# Tuning a nanobody against the acidic face of CyaY

An aspartate on an exposed strand sits at the heart of this site, offering a binder both a negative charge and a backbone to hydrogen-bond with. It belongs to the target, the iron-sulfur cluster assembly protein CyaY from Pseudomonadota. All structures and binding changes described here are computed predictions, not observations.

Target sequence: MEESAFNALAETELDRIEAALEACGAEMDIEPKPGGILELEFENGSKVIINRHSAAREIWVAARSGGFHFRPEGGGWVAGRDGTELYALLTRVVSEQSGESVVVKPVSG

Starting nanobody: QLQLVESGGGLVQAGGSMRLSCAASRNTLSMTVGWHRQAPGKQRELVAKIRRGVTDYADSVKGRFTISRDNTKNTVYLQMNSLKVEDTAVYYCAAERRIRKEYYWGQGTQVTVSS

Numbering runs sequentially along each chain, not by an antibody scheme. The aspartate is target D29, held through backbone hydrogen bonds by R98, I99 and R100 of the binder's CDR3 loop. CDR1 meets target E22 on a helix, and CDR2 reaches target G25 and E27 in a loop. This design is the first running best.

## 1. R51H/R98L

R51H/R98L seems to help predicted binding greatly and becomes the running best. Both arginines give up salt bridges to target E27. Binder H51 has no steady contact, while L98 rests against that glutamate and keeps its backbone bond. Binder L29 gains a backbone bond to target E22. Relieving crowded positive charges may help, but neither mutation can be credited alone.

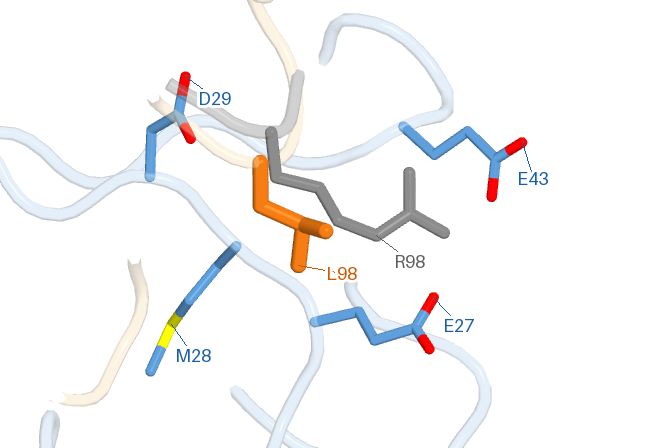
R98L beside target E27 and D29, with the old side chain gray, the new one orange and target residues blue. Throughout, dashed lines are the polar contacts of just the one model drawn; some don't hold up in repeat predictions, and the text doesn't count them.

## 2. L29F/S30Y/R100K

With L29F/S30Y/R100K, the modelled interaction is severely undermined. Two aromatic rings replace CDR1 residues that bonded to target E22, and lysine replaces the arginine paired with target E41. No reliable pose emerges, so contacts cannot explain the loss.

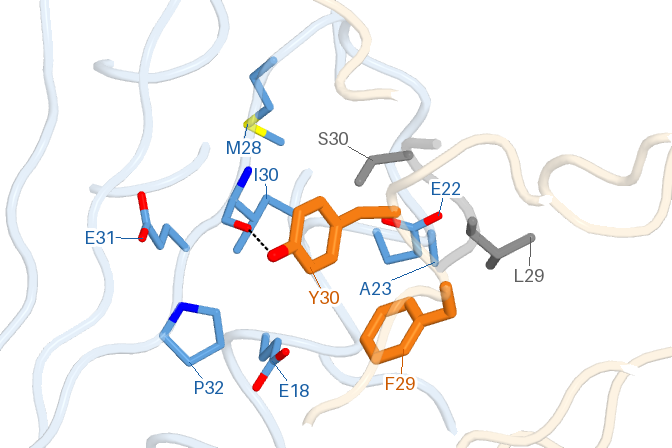
S30Y and L29F near target E22, M28 and I30.

## 3. T28V/S30N/L98R

The T28V/S30N/L98R variant loses predicted affinity. Binder R98 regains its salt bridge and V28 makes no lasting contact. Binder N30 turns to target M28 and I30, and positions 29 and 30 both lose their hydrogen bonds to target E22, which may outweigh the restored charge pair.

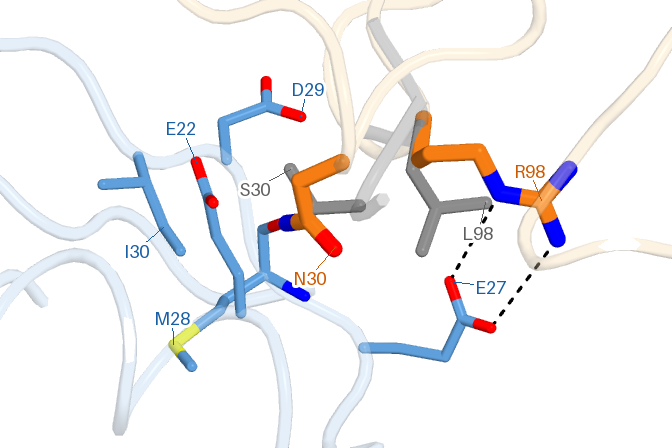
S30N and L98R with target E22, E27, M28 and I30.

## 4. N27R/R52K/R97K/L98R

I'd call N27R/R52K/R97K/L98R a predicted winner, and it becomes the running best. Where binder N27 touched only target E22, arginine stretches along the helix over E18, A19 and E22 to form a salt bridge with D15. Binder R98 pairs with target E27 again, K97 keeps the bridge to target E31, and K52 only grazes the surface. The wider helix contact plausibly contributes, though the mutations are not separated.

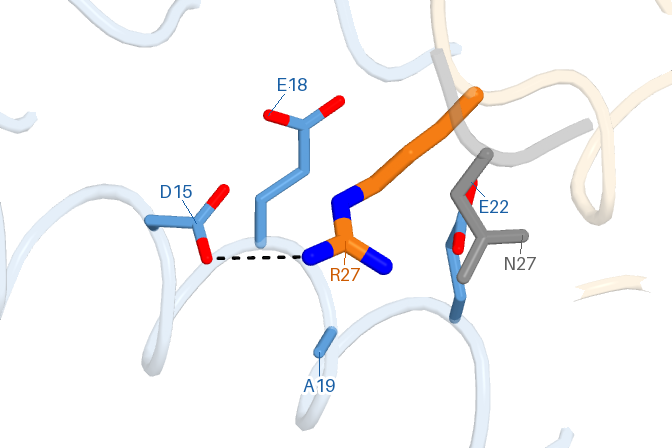
N27R alongside target D15, E18, A19 and E22.

## 5. S30Y/K97R/R100K

Variant S30Y/K97R/R100K leads to a large loss of predicted affinity. Binder Y30 adds a hydrogen bond to the backbone of target I30, but binder positions 26 and 97 lose their bridges to target E31. Binder K100 trades target E39 for E31. New bonds from binder K52 apparently cannot offset this reshuffling.

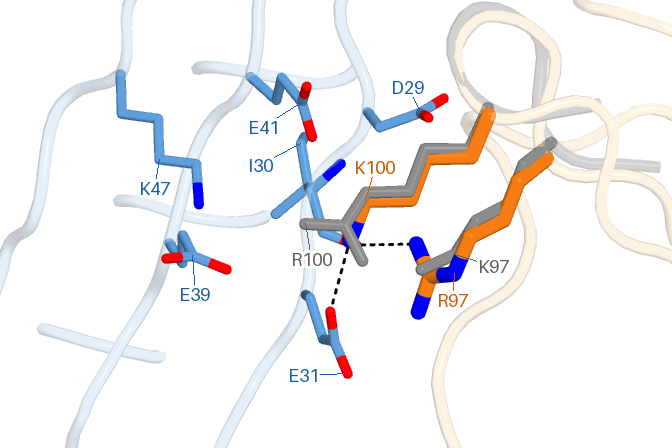
R100K and K97R near target D29, E31, E39 and E41.

## 6. S30Y/R100K

Here is what S30Y/R100K does: it sharply lowers predicted affinity, even with binder K97 left alone. The tyrosine again bonds to target I30, while the lysine keeps target E41 but loses E39. Arginine's broad guanidinium group can span two carboxylates more readily than lysine's amine, which may matter here.

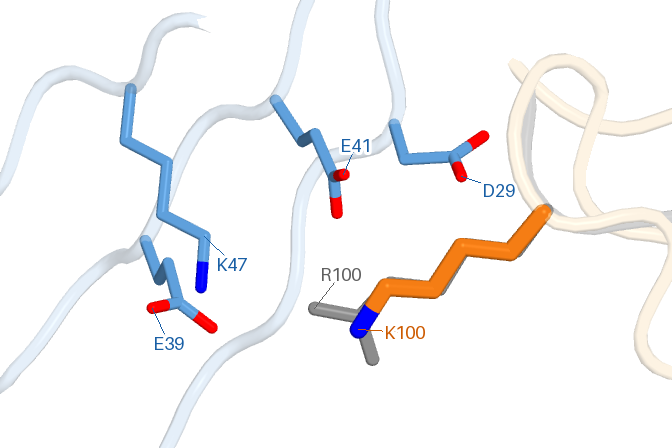
R100K among target D29, E39, E41 and K47.

## 7. L29F/R100K

L29F/R100K seems to hurt predicted binding. Phenylalanine preserves leucine's contacts with target E22, and the lysine again misses target E39. Several hydrogen bonds appear elsewhere without rescuing the variant. Suspicion falls on the recurring R100K, although it is not tested alone.

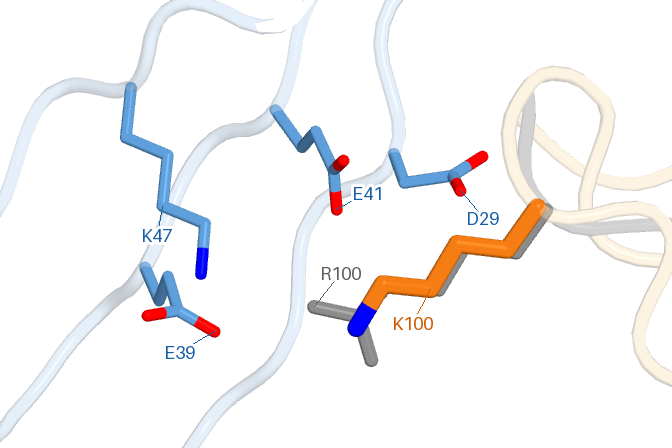
R100K with target E39 and E41, plus D29 and K47.

## 8. T28P/L29F/S30Y

With T28P/L29F/S30Y, the modelled interaction is reinforced, making this the running best. Binder S30 merely touched target I30, whereas tyrosine lies against target D29 and I30 and bonds to the latter's backbone. Binder F29 keeps its hold on target E22, and H51 and K52 gain hydrogen bonds to target E27 and G25. Proline hardly contacts the target but may stiffen CDR1. Both aromatics are therefore acceptable alongside binder P28 and R100.

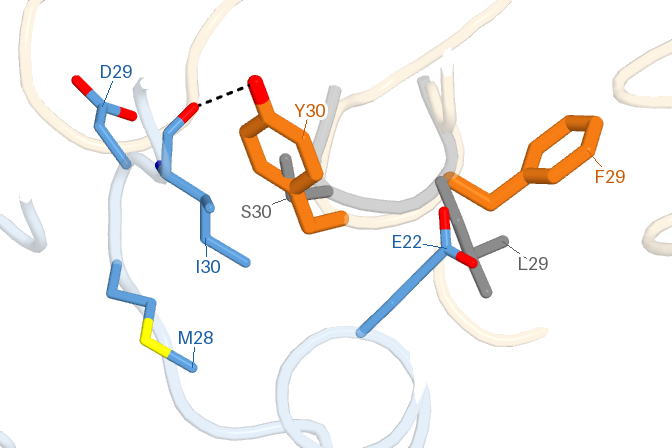
S30Y and L29F beside target E22, D29 and I30.

## 9. P28Y/F29Y/Y30S

The P28Y/F29Y/Y30S variant loses computed affinity. Contacts at binder positions 28 and 29 are unchanged, but serine leaves the target strand to bond with target E22, and binder R27 slips off target E18. Losing the strand contact, the proline's rigidity or both could be responsible.

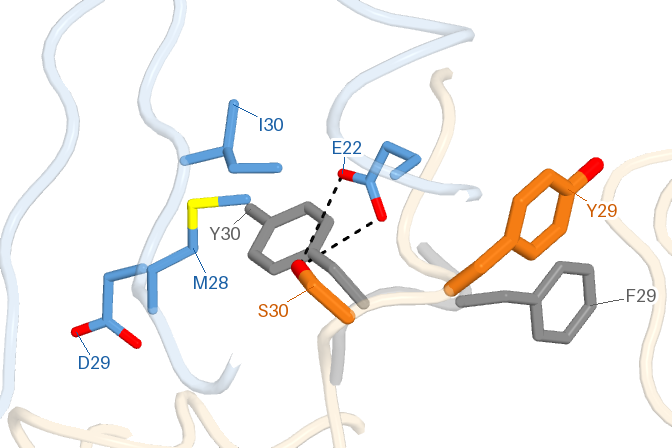
Y30S and F29Y near target E22, D29 and I30.

## 10. R27N/F29L/Y30N

I'd call R27N/F29L/Y30N roughly neutral for predicted binding, so the running best stays. The bridge to target D15 disappears, but leucine spreads across target E18, E22, I30 and P32, and binder N30 bonds to target E22 and the backbone of A26 and M28. This looks like an alternative way to seat CDR1.

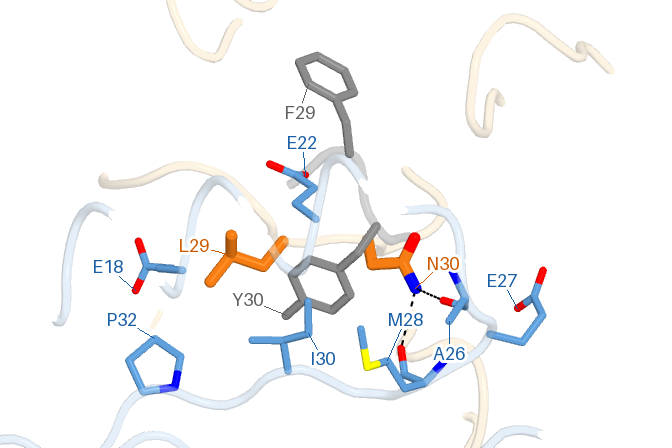
Y30N and F29L among target E18, E22, A26, M28, I30 and P32.

## 11. R27N/Y30N

Variant R27N/Y30N brings a large drop in predicted affinity. The bridge to target D15 is again lost, and now binder N30 makes no bonds to target A26 or M28. The only difference from variant 10 is phenylalanine at binder position 29, so these asparagines appear to need the more flexible leucine between them.

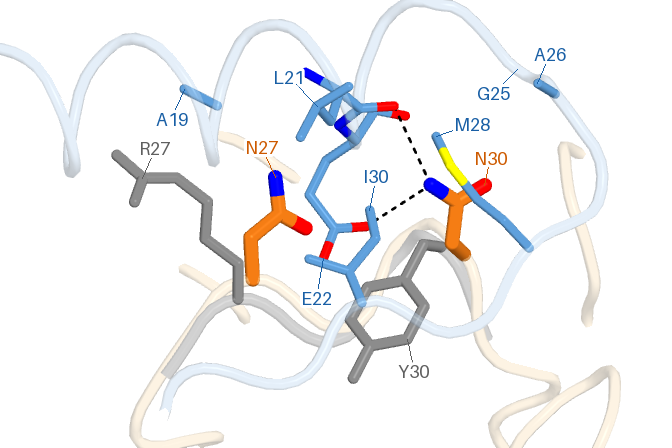
Y30N and R27N near target A19, E22, M28 and I30.

## 12. R27N/F29L/Y30N/V54E

R27N/F29L/Y30N/V54E leaves expected affinity about unchanged and is not carried forward. Leucine again reaches target E18, I30 and P32, and binder N30 bonds to the backbone of target M28. Binder position 54 has no stable contact as valine or glutamate, and comparison with variant 10 suggests this swap matters little.

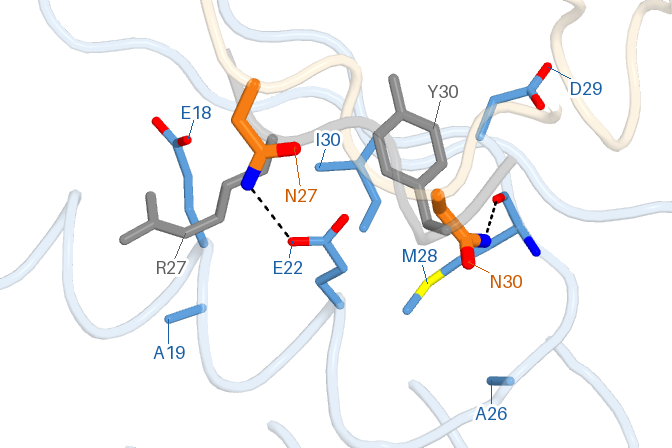
Y30N and R27N with target E18, E22 and M28.

## 13. R27K/F29M/K97R/R100K

R27K/F29M/K97R/R100K seems to hurt predicted binding badly. It preserves charge while altering the partners of target D15, E22, E31 and E41. Without a trustworthy pose the cause is unclear, but net charge alone is evidently not enough.

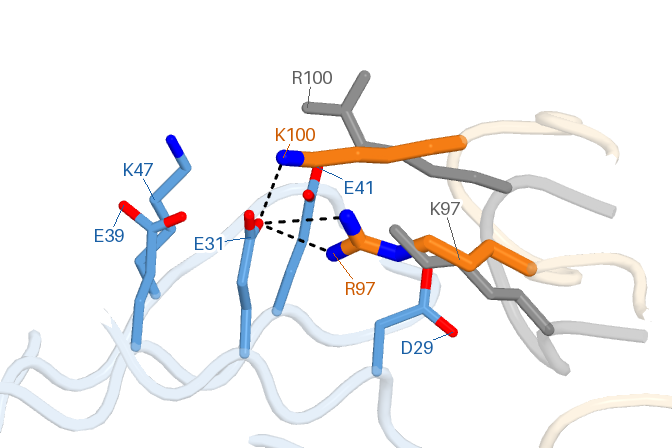
R100K and K97R beside target D29, E31 and E41.

## 14. R27M/K97N/I99K

With R27M/K97N/I99K, the predicted interaction is greatly weakened and the pose changes. Binder positions 27 and 97 lose their bridges to target D15 and E31. Isoleucine had nestled among target M28, D29, E41, F42 and E43, whereas lysine only pairs with D29. A charged tip probably suits that partly hydrophobic spot poorly.

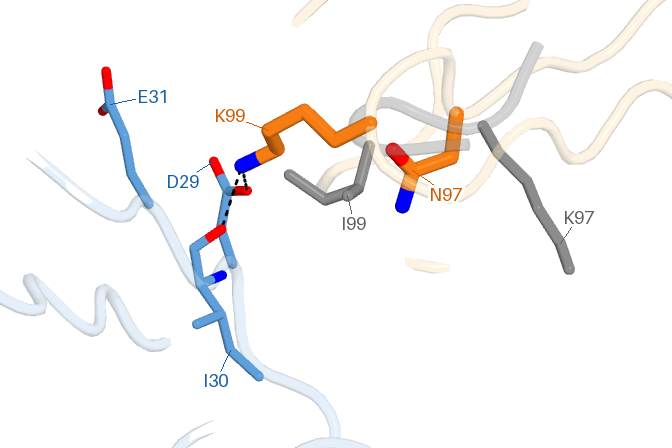
I99K and K97N near target D29, I30 and E31, with the old binder laid onto the new pose.

## 15. K97T/R98F/I99L

The K97T/R98F/I99L variant suffers a steep loss of predicted affinity. Threonine and phenylalanine cannot replace the salt bridges to target E31 and E27, and leucine loses touch with target M28. Binder positions 99 and 100 also lose their backbone bonds to target D29, suggesting that CDR3 is peeling off the strand.

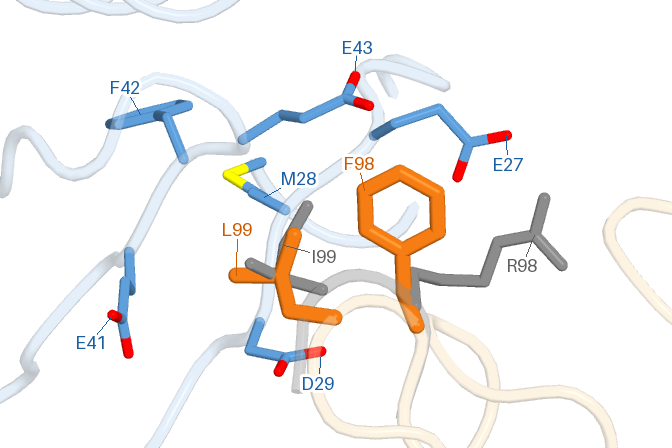
I99L and R98F among target E27, M28, D29 and F42.

## 16. F29W/Y30V/R100F

I'd call F29W/Y30V/R100F a predicted loser by a wide margin. Each new side chain still touches the target, yet each position sheds a polar interaction: the hydrogen bonds to target E22 and I30 and the bridge to E41, respectively. Hydrophobic contact seems a poor substitute here.

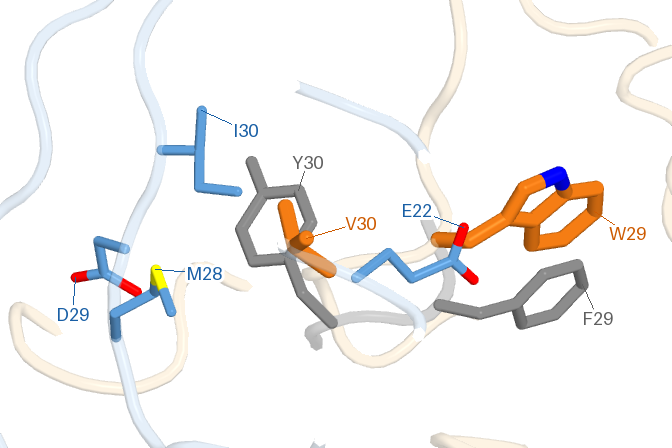
Y30V and F29W beside target E22, D29 and I30.

## 17. Y30S/I99V

Variant Y30S/I99V gives a large loss in computed affinity. Valine, one carbon smaller than isoleucine, no longer reaches target E41 or E43. Serine drops the bond to target I30, and hydrogen bonds to target E22, G25 and E27 vanish too. Shrinking both side chains may loosen all three loops.

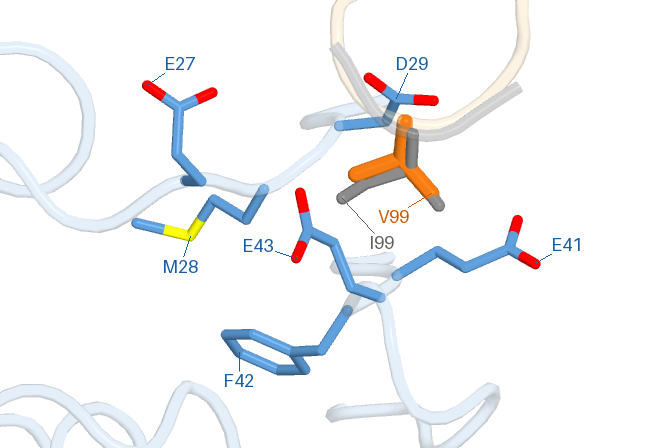
I99V among target M28, D29, E41, F42 and E43.

## 18. Y30L/R98H

Here is what Y30L/R98H does: it greatly lowers predicted affinity. Leucine contacts target E22, M28 and I30 but lacks tyrosine's hydrogen bond. Histidine reduces the salt bridge with target E27 to a hydrogen bond, and binder R27 retreats from target D15 to E22. Any of these could contribute.

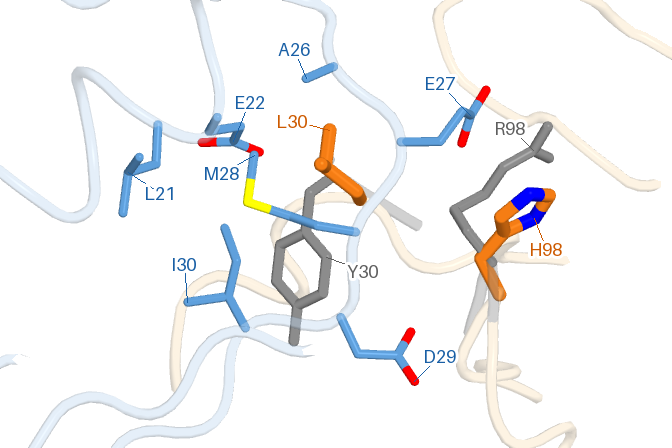
Y30L and R98H near target E22, E27, M28 and I30.

## What this target wants

The best design overall is variant 8, which carries N27R/T28P/L29F/S30Y/R51H/R52K/R97K and is predicted to bind far better than the start, with a confidently modelled interface.

Final sequence: QLQLVESGGGLVQAGGSMRLSCAASRRPFYMTVGWHRQAPGKQRELVAKIHKGVTDYADSVKGRFTISRDNTKNTVYLQMNSLKVEDTAVYYCAAEKRIRKEYYWGQGTQVTVSS

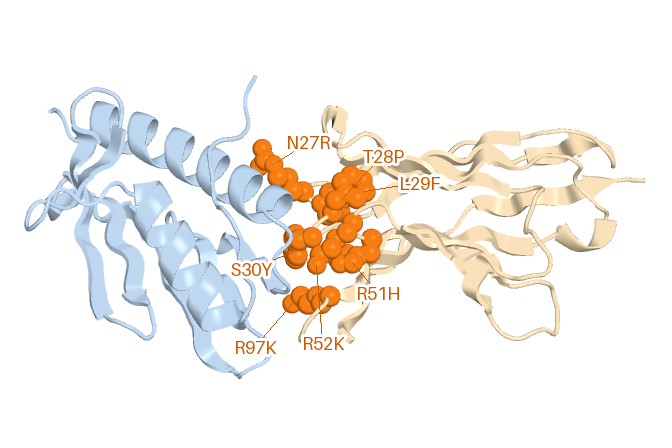
The whole final complex, with the target pale blue, the binder pale orange and side chains that differ from the start as orange spheres.

The predictions favor a CDR3 whose positions 98 to 100 make backbone bonds to target D29, with isoleucine at 99 filling the space by target M28 and F42. Around it, they favor binder K97 facing target E31, R98 facing target E27, and R100 facing target E41, although leucine also serves at 98 in one background. In CDR2, binder H51 and K52 engage the target loop at G25 and E27.

In CDR1, the predictions favor matched sets. Binder R27 reaches target D15 while P28, F29 and Y30 span helix and strand; alternatively, binder N27, L29 and N30 do about as well together. They disfavor combining those asparagines with F29, and every variant replacing binder I99 or R100 fares worse, though always alongside other mutations. Even on this acidic surface, a swap that preserves charge should not be assumed safe.